Engineer: The target is a secreted effector protein from Arsenophonus, possibly just one domain of it.

Target sequence: MSLSIGKNFFIREKISIGDIKEIQKNNSPIQLTLWEKIKDFFFSTGKEKAYSCIAKLNNALTELNSIEAKKHFLTLKDLASEEYKNHFLEYCYHDNYGEKIKVFELKDNRWETIIKFDYSSDENFFSYRILDVKITNL

Starting antibody Fv: VH: EVQLVQSGAEVKKPGASVKVSCKASGYTFTSYIIHWVRQAPGQGLEWMGRIIPNDGETNYAQKFQGRVTMTRDTSISTAYMELSRLRSDDTAVYYCARGSLSYWGQGTLVTVSS VL: QSVLTQPPSVSEAPRQRVTISCSGSSSFMGFAVVHWYQQLPGKAPKLLIYYNDTRAAGVSDRFSGSKSGTSASLAISGLQSEDEADYYCAALDTNTPAYVFGGGTKLTVL

The predicted pose of the binder on its target:
Amino acid sequence: MSLSIGKNFFIREKISIGDIKEIQKNNSPIQLTLWEKIKDFFFSTGKEKAYSCIAKLNNALTELNSIEAKKHFLTLKDLASEEYKNHFLEYCYHDNYGEKIKVFELKDNRWETIIKFDYSSDENFFSYRILDVKITNL
Amino acid sequence: EVQLVQSGAEVKKPGASVKVSCKASGYTFTSYIIHWVRQAPGQGLEWMGRIIPNDGETNYAQKFQGRVTMTRDTSISTAYMELSRLRSDDTAVYYCARGSLSYWGQGTLVTVSS
Amino acid sequence: QSVLTQPPSVSEAPRQRVTISCSGSSSFMGFAVVHWYQQLPGKAPKLLIYYNDTRAAGVSDRFSGSKSGTSASLAISGLQSEDEADYYCAALDTNTPAYVFGGGTKLTVL
């Protein structure tokens, strides 16, 4: 059973250095894999803009930049066709210490989470997951 | 306002070590990655590595692996870069930069002369 | 190892327009996001354009960025003598991860 992803260290989902290196060693471009899972969300819009936005979102998450990650997540949602906008989730919760945690989550056609990131308003916590890779700065 | 203020210029002999400091202000230090970038005289920018100030996790460019150590002290919002076994071709200006390299320190000249 | 290639120098007359290119392999640059920096003599680099095409705060609209496929471009219109500087592109290789800089381009306004 995985630990919940949250603000504090004892609720964070564990991820090993081996898992990160395994993904990087396989040299599978995360952007391309993400695009293949959601490209149909953009059938009525500019797919080129959506593809570029996925690159920007992936870059922002890799840099642990919550401001840019939120910006590009919401831009990607705006580009999606109306019937797929409900696959882009935005919600919040309070952790065990009372800190408000903002959450952004994208689900694919099978309603499996392929992107998730969350951060605290006090900027002490940032965590993200892209496909099978999870990175936490706390 | 975001500021990164670095320690002063240093003159070193080959074989010595240097430790450059980078004091951050105007933001939550633990929320952003700190990168180190150097520039030899008349040359381009060269990425050396980065540190995640929250847990101290580092990632170094392969060229510097084994010679560079990046640390931080979160109590004083300060990042450090130490380069050992200095050579004359390590003479450069060393910069710290935050996040997507959006804010830069003023640079620290390290001169290595025999 | 990922590489970004820039011309070593470009020159153009005052009030004209110049572009500076930045290119790389499809396996790196095809998935990259490009940032641009201006470095005036004796100064630290300054962010001009980030995420391919977004101007940093306080940067003149004479500066613009674009990216297409494996090539990115910085454009500077209305050239002024104070634009003489070195210009660098940079991109994060999200697989390693590590930042990669282009070799830099010296702009001369003649």

Where does the antibody sit?

Analyst: Mainly on the target's helical surface from A55 to H72, with flanking contacts around Q31 and at E123 and N124. Numbering is sequential along each chain. The structures are computed, so every effect on binding is a prediction rather than a measurement.

Engineer: What does heavy-chain S31E with light-chain Y99L do?

Analyst: Computed binding goes down sharply. In the baseline, the CDR-H1 serine hydrogen-bonds to target E123's backbone, and the CDR-L3 tyrosine to target E63. The variant has no reliable pose, but placing an acid beside E123 or losing the tyrosine's bond could each hurt.

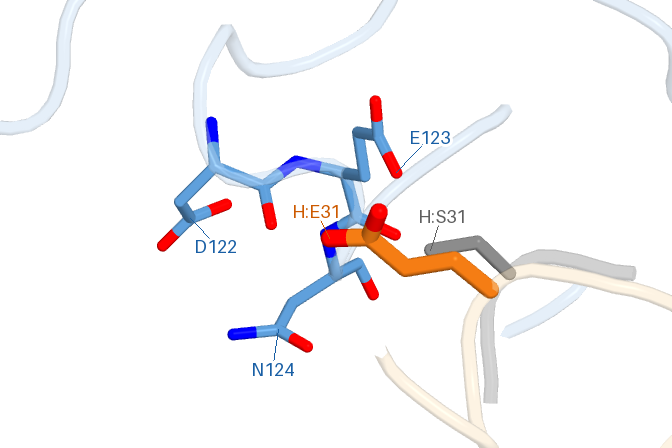
Heavy-chain S31E is overlaid on the earlier pose near target E123 and N124, with the old side chain gray, the new one orange and target residues blue. These views use one predicted model apiece and draw its polar contacts as dashes; some don't hold up in repeat predictions, and the text doesn't count them.

Engineer: How about light-chain F31W and Y50L?

Analyst: That variant underperforms in silico. The CDR-L1 phenylalanine rests against target P29, Q31 and L32, and the framework tyrosine against target E68. The replacements cannot be placed with confidence, so the cause is unclear.

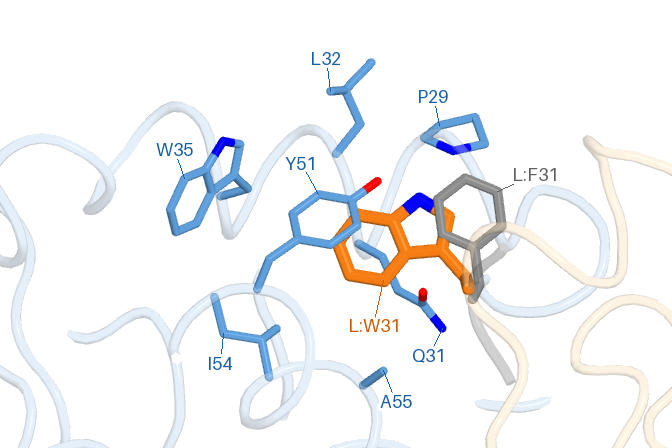
Light-chain F31W is shown with target P29, Q31 and L32.

Engineer: And light-chain L92D with T94L, in CDR-L3?

Analyst: Predicted affinity falls steeply. The original leucine lies against target N59, T62 and E63, and the threonine against T62. An aspartate might repel E63, though the pose is uncertain and neither mutation is isolated.

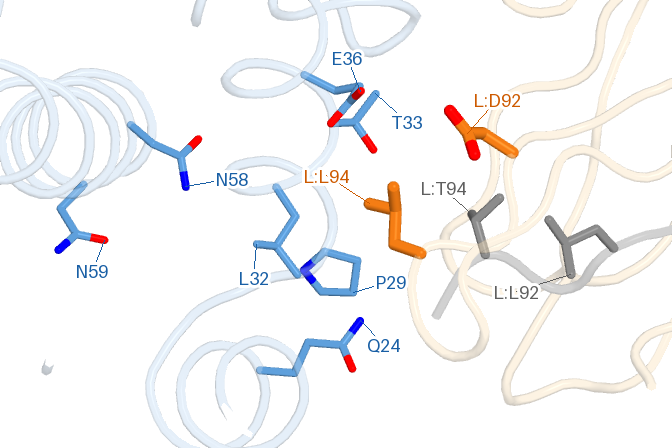
Light-chain T94L and L92D appear with target L32, N58 and N59.

Engineer: What happens with heavy-chain E57I and light-chain G30H?

Analyst: Computed binding goes up, and this becomes the baseline. The CDR-H2 glutamate only grazes target I17, and isoleucine makes no lasting contact. In CDR-L1, glycine brushes target Y51, while histidine also brushes Q31. Among nearby changes, heavy-chain R50 gains a hydrogen bond to target T62's backbone and light-chain Y51 loses one to target N59. The benefit may be indirect.

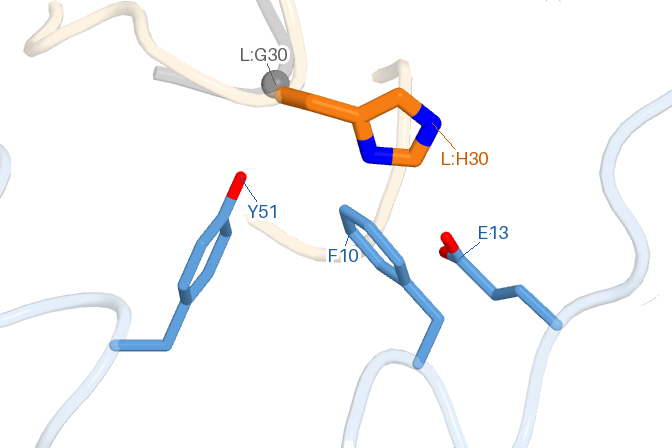
Light-chain G30H is shown near target Y51, with the old binder overlaid on the new pose.

Engineer: What about heavy-chain Y32R, in CDR-H1?

Analyst: It is expected to be a stronger binder and is carried forward. Tyrosine hardly reaches target E123, whereas arginine forms a salt bridge with it and also lies against target N65, making a hydrogen bond. A long, positive side chain appears to suit this polar, acidic patch.

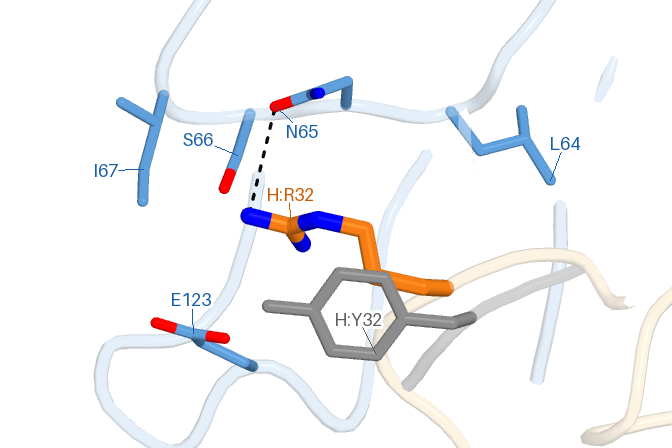
Heavy-chain Y32R is drawn with target N65 and E123.

Engineer: How does heavy-chain S31T with light-chain F31I fare?

Analyst: Predicted affinity is about level, so the baseline stays. Threonine keeps serine's contact with target E123. Isoleucine retains target Q31, loses P29 and L32, and bonds through its backbone to N59. The pose shifts, and heavy-chain R32 loses its bond to target N65, so gains and losses may cancel.

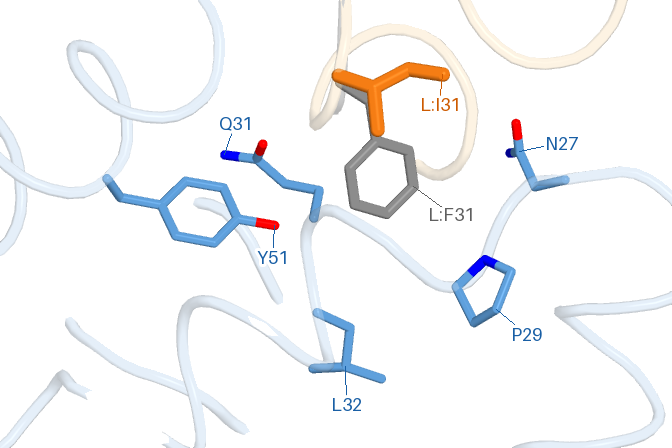
Light-chain F31I appears with target P29, Q31 and L32.

Engineer: And heavy-chain S31L with light-chain Y50F?

Analyst: This is expected to be a weaker binder. Leucine contacts target N124 in place of E123, while either aromatic ring only skims target E68. The light chain gains some peripheral contact, but heavy-chain R32 again loses its bond to target N65. Leucine's bulk may disturb CDR-H1, though the pairing prevents firm attribution.

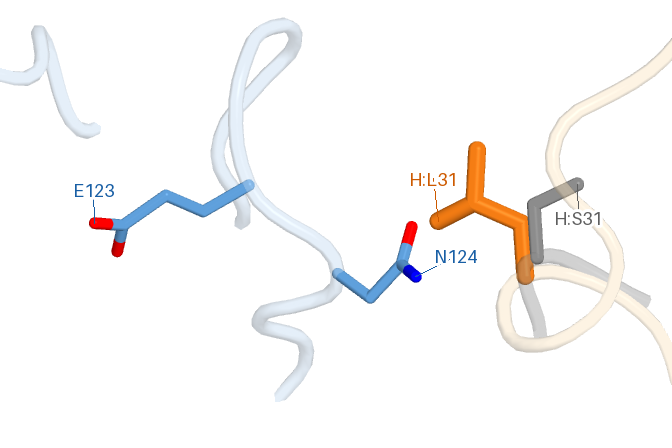
Heavy-chain S31L is shown beside target E123 and N124.

Engineer: What does reverting with light-chain H30G do?

Analyst: Computed binding hardly moves, and histidine stays. Glycine still brushes target Q31 and gives up only a faint contact with target Y51. This suggests that heavy-chain E57I supplies most of the earlier pair's gain.

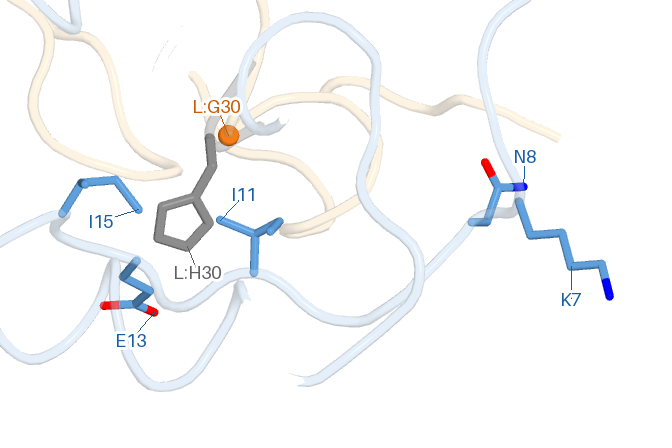
Light-chain H30G is drawn with target I11, E13 and I15.

Engineer: How about light-chain S27R and H30Q?

Analyst: The variant roughly ties in silico and is not kept. Arginine grazes target N26, where serine has no stable contact, and glutamine turns a faint touch on target Y51 into a hydrogen bond. However, the pose shifts and heavy-chain R32's bond to target N65 disappears, perhaps offsetting that.

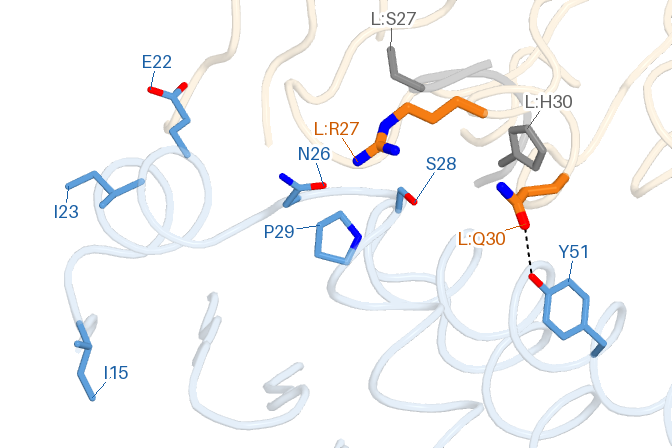
Light-chain H30Q and S27R appear with target N26 and Y51.

Engineer: What comes of heavy-chain D55N, in CDR-H2?

Analyst: Predicted affinity rises, giving a new baseline. Aspartate scarcely meets target N137, but asparagine settles against it and hydrogen-bonds to the backbones of target T136 and N137. Heavy-chain I52 and N54 also engage N137. Unlike a carboxylate, an amide can donate hydrogen bonds to backbone carbonyls, which probably draws this loop in.

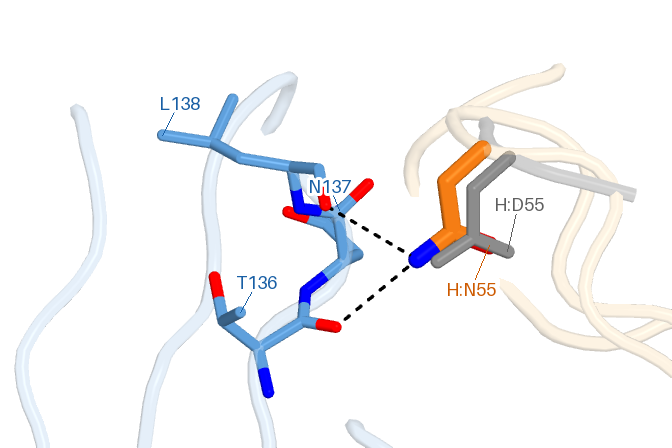
Heavy-chain D55N is shown with target T136, N137 and L138.

Engineer: And heavy-chain S100D with light-chain Y50K?

Analyst: The pair outperforms in silico, and both join the baseline. Lysine replaces tyrosine's marginal contact with target E68 by a salt bridge. In CDR-H3, where serine just skims target E63, aspartate bonds to E63 through its own backbone and also hydrogen-bonds to target N65. These gains seem to outweigh having its negative charge near E63 and E68, but neither mutation can claim sole credit.

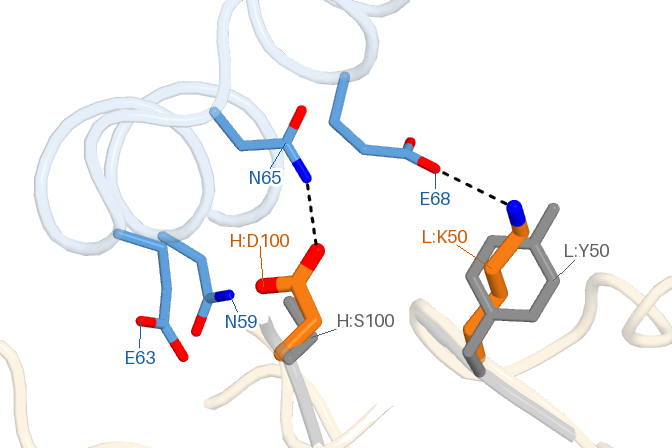
Heavy-chain S100D and light-chain Y50K appear with target E63, N65 and E68.

Engineer: What about light-chain V33E, in CDR-L1?

Analyst: Computed binding goes down a long way. Valine fits against target A55, K56 and N59, while the glutamate variant yields no trustworthy pose. Burying a longer, charged side chain there is probably costly, even near a lysine.

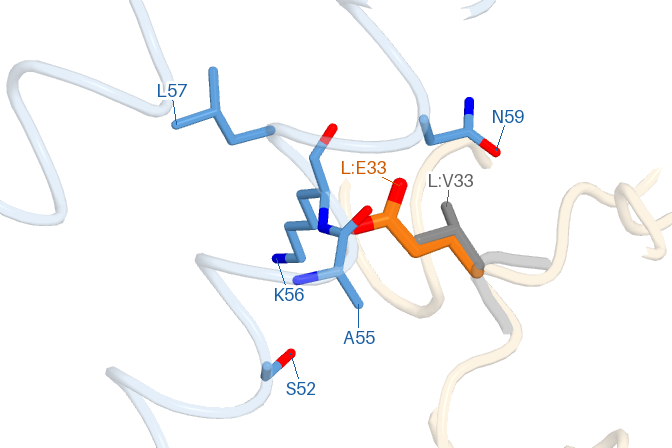
Light-chain V33E is overlaid on the earlier pose beside target A55, K56 and N59.

Engineer: How does heavy-chain N54D do?

Analyst: Predicted affinity falls. Asparagine hydrogen-bonds to the backbones of target N124 and N137; aspartate loses those bonds and rests against target L138. Neighboring heavy-chain N55 also loses its packing against N137. As at that neighbor, the target backbone seems to prefer a hydrogen-bond donor.

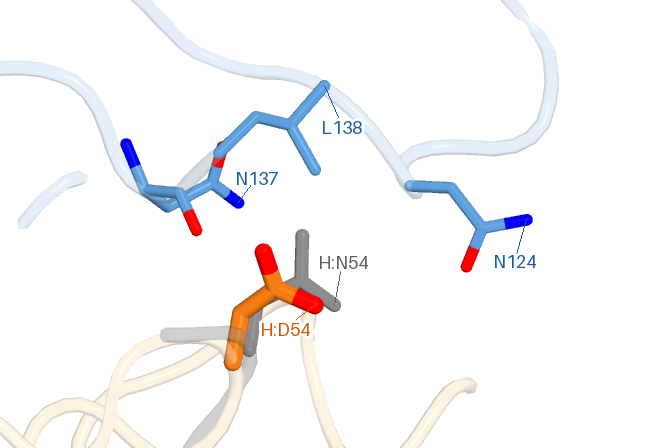
Heavy-chain N54D is drawn with target N124, N137 and L138.

Engineer: And light-chain S27A?

Analyst: Computed binding is essentially unchanged, so serine stays. It only brushes target N26, and alanine has no persistent contact, suggesting that the hydroxyl contributes little.

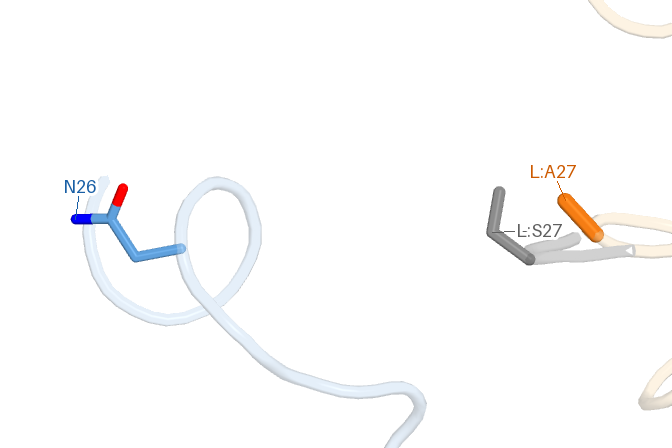
Light-chain S27A is shown near target N26.

Engineer: What do light-chain Y51T and L92I do together?

Analyst: The variant is expected to be a much weaker binder. The CDR-L2 tyrosine spans target K56, N59, A60, E68 and H72 and hydrogen-bonds to N59, while threonine reaches only K56. Isoleucine drops leucine's contact with target E63, and heavy-chain R32 and D100 lose interactions with target N65. The missing ring is a plausible cause, though it is not isolated.

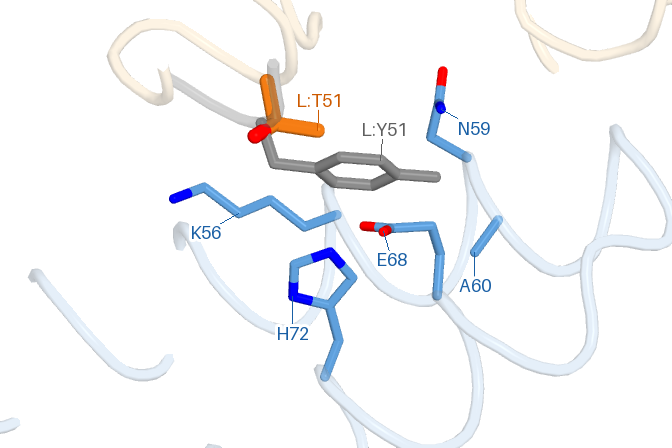
Light-chain Y51T appears with target K56, N59, A60, E68 and H72.

Engineer: How about heavy-chain G99S, in CDR-H3?

Analyst: Predicted affinity holds about steady, and the baseline stands. Serine sits more fully against target E63 than glycine does, but the extra contact brings no evident benefit.

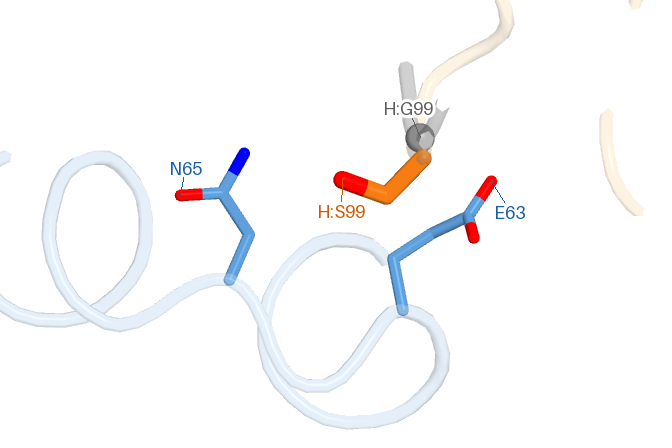
Heavy-chain G99S is drawn with target E63 and N65.

Engineer: And heavy-chain D100L with light-chain Y51F?

Analyst: It performs about the same in silico and is not adopted. Leucine keeps the backbone bond to target E63 and lies against E63 and E68 without charge repulsion, but loses the bond to target N65. Phenylalanine preserves most of tyrosine's contacts, losing target A60 and the bond to N59, which light-chain H35 now bonds instead. The ring may matter more than its hydroxyl.

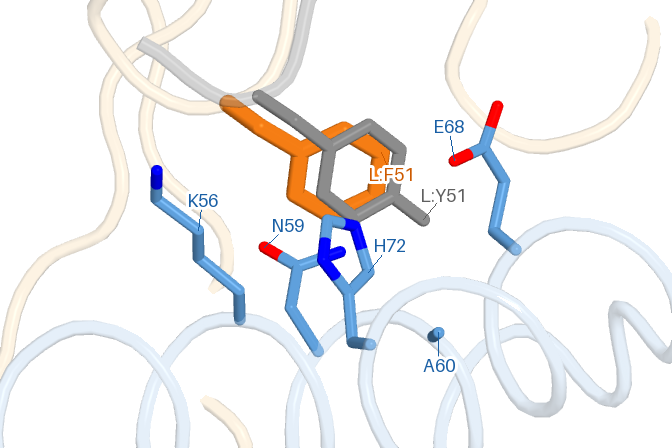
Light-chain Y51F is shown with target K56, N59, E68 and H72.

Engineer: Which design comes out best overall?

Analyst: The one with heavy-chain Y32R, D55N, E57I and S100D plus light-chain G30H and Y50K. Its predicted binding is far better than the start's, and its interface is modeled with confidence.

Final sequence: VH: EVQLVQSGAEVKKPGASVKVSCKASGYTFTSRIIHWVRQAPGQGLEWMGRIIPNNGITNYAQKFQGRVTMTRDTSISTAYMELSRLRSDDTAVYYCARGDLSYWGQGTLVTVSS VL: QSVLTQPPSVSEAPRQRVTISCSGSSSFMHFAVVHWYQQLPGKAPKLLIKYNDTRAAGVSDRFSGSKSGTSASLAISGLQSEDEADYYCAALDTNTPAYVFGGGTKLTVL

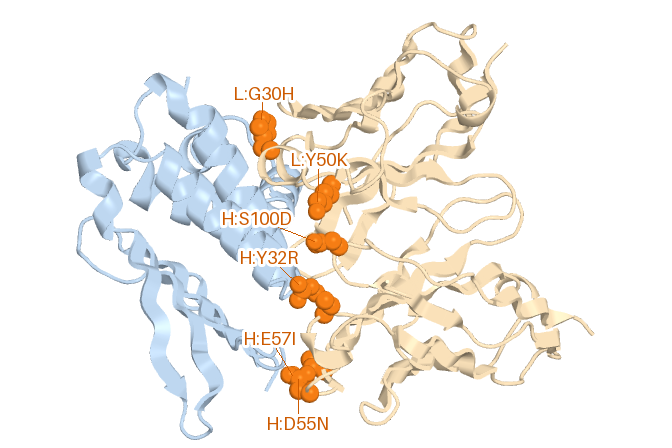
The final complex shows the target in pale blue and the binder in pale orange, with side chains that differ from the start as orange spheres.

Engineer: So what does this target want from a binder?

Analyst: On the target's helical face, the predictions favor an aromatic ring at light-chain 51, a compact nonpolar residue at light-chain 33, and keeping light-chain F31, L92 and Y99. Charge pairing complements that packing, with light-chain K50 meeting target E68 and light-chain D53 meeting target K56.

They also favor arginine at heavy-chain 32, which bonds to target N65, although its salt bridge to E123 is absent from the final model. Heavy-chain 54 and 55 do better as amides that bond to the target backbone around N137. Heavy-chain 100 seems more permissive, since aspartate and leucine both make the backbone bond to target E63.

The predictions argue against acids at light-chain 33 and heavy-chain 54 and 55. Less certainly, because those mutations come in pairs, they discourage acids at heavy-chain 31 and light-chain 92, and small replacements for the tyrosines at light-chain 51 and 99.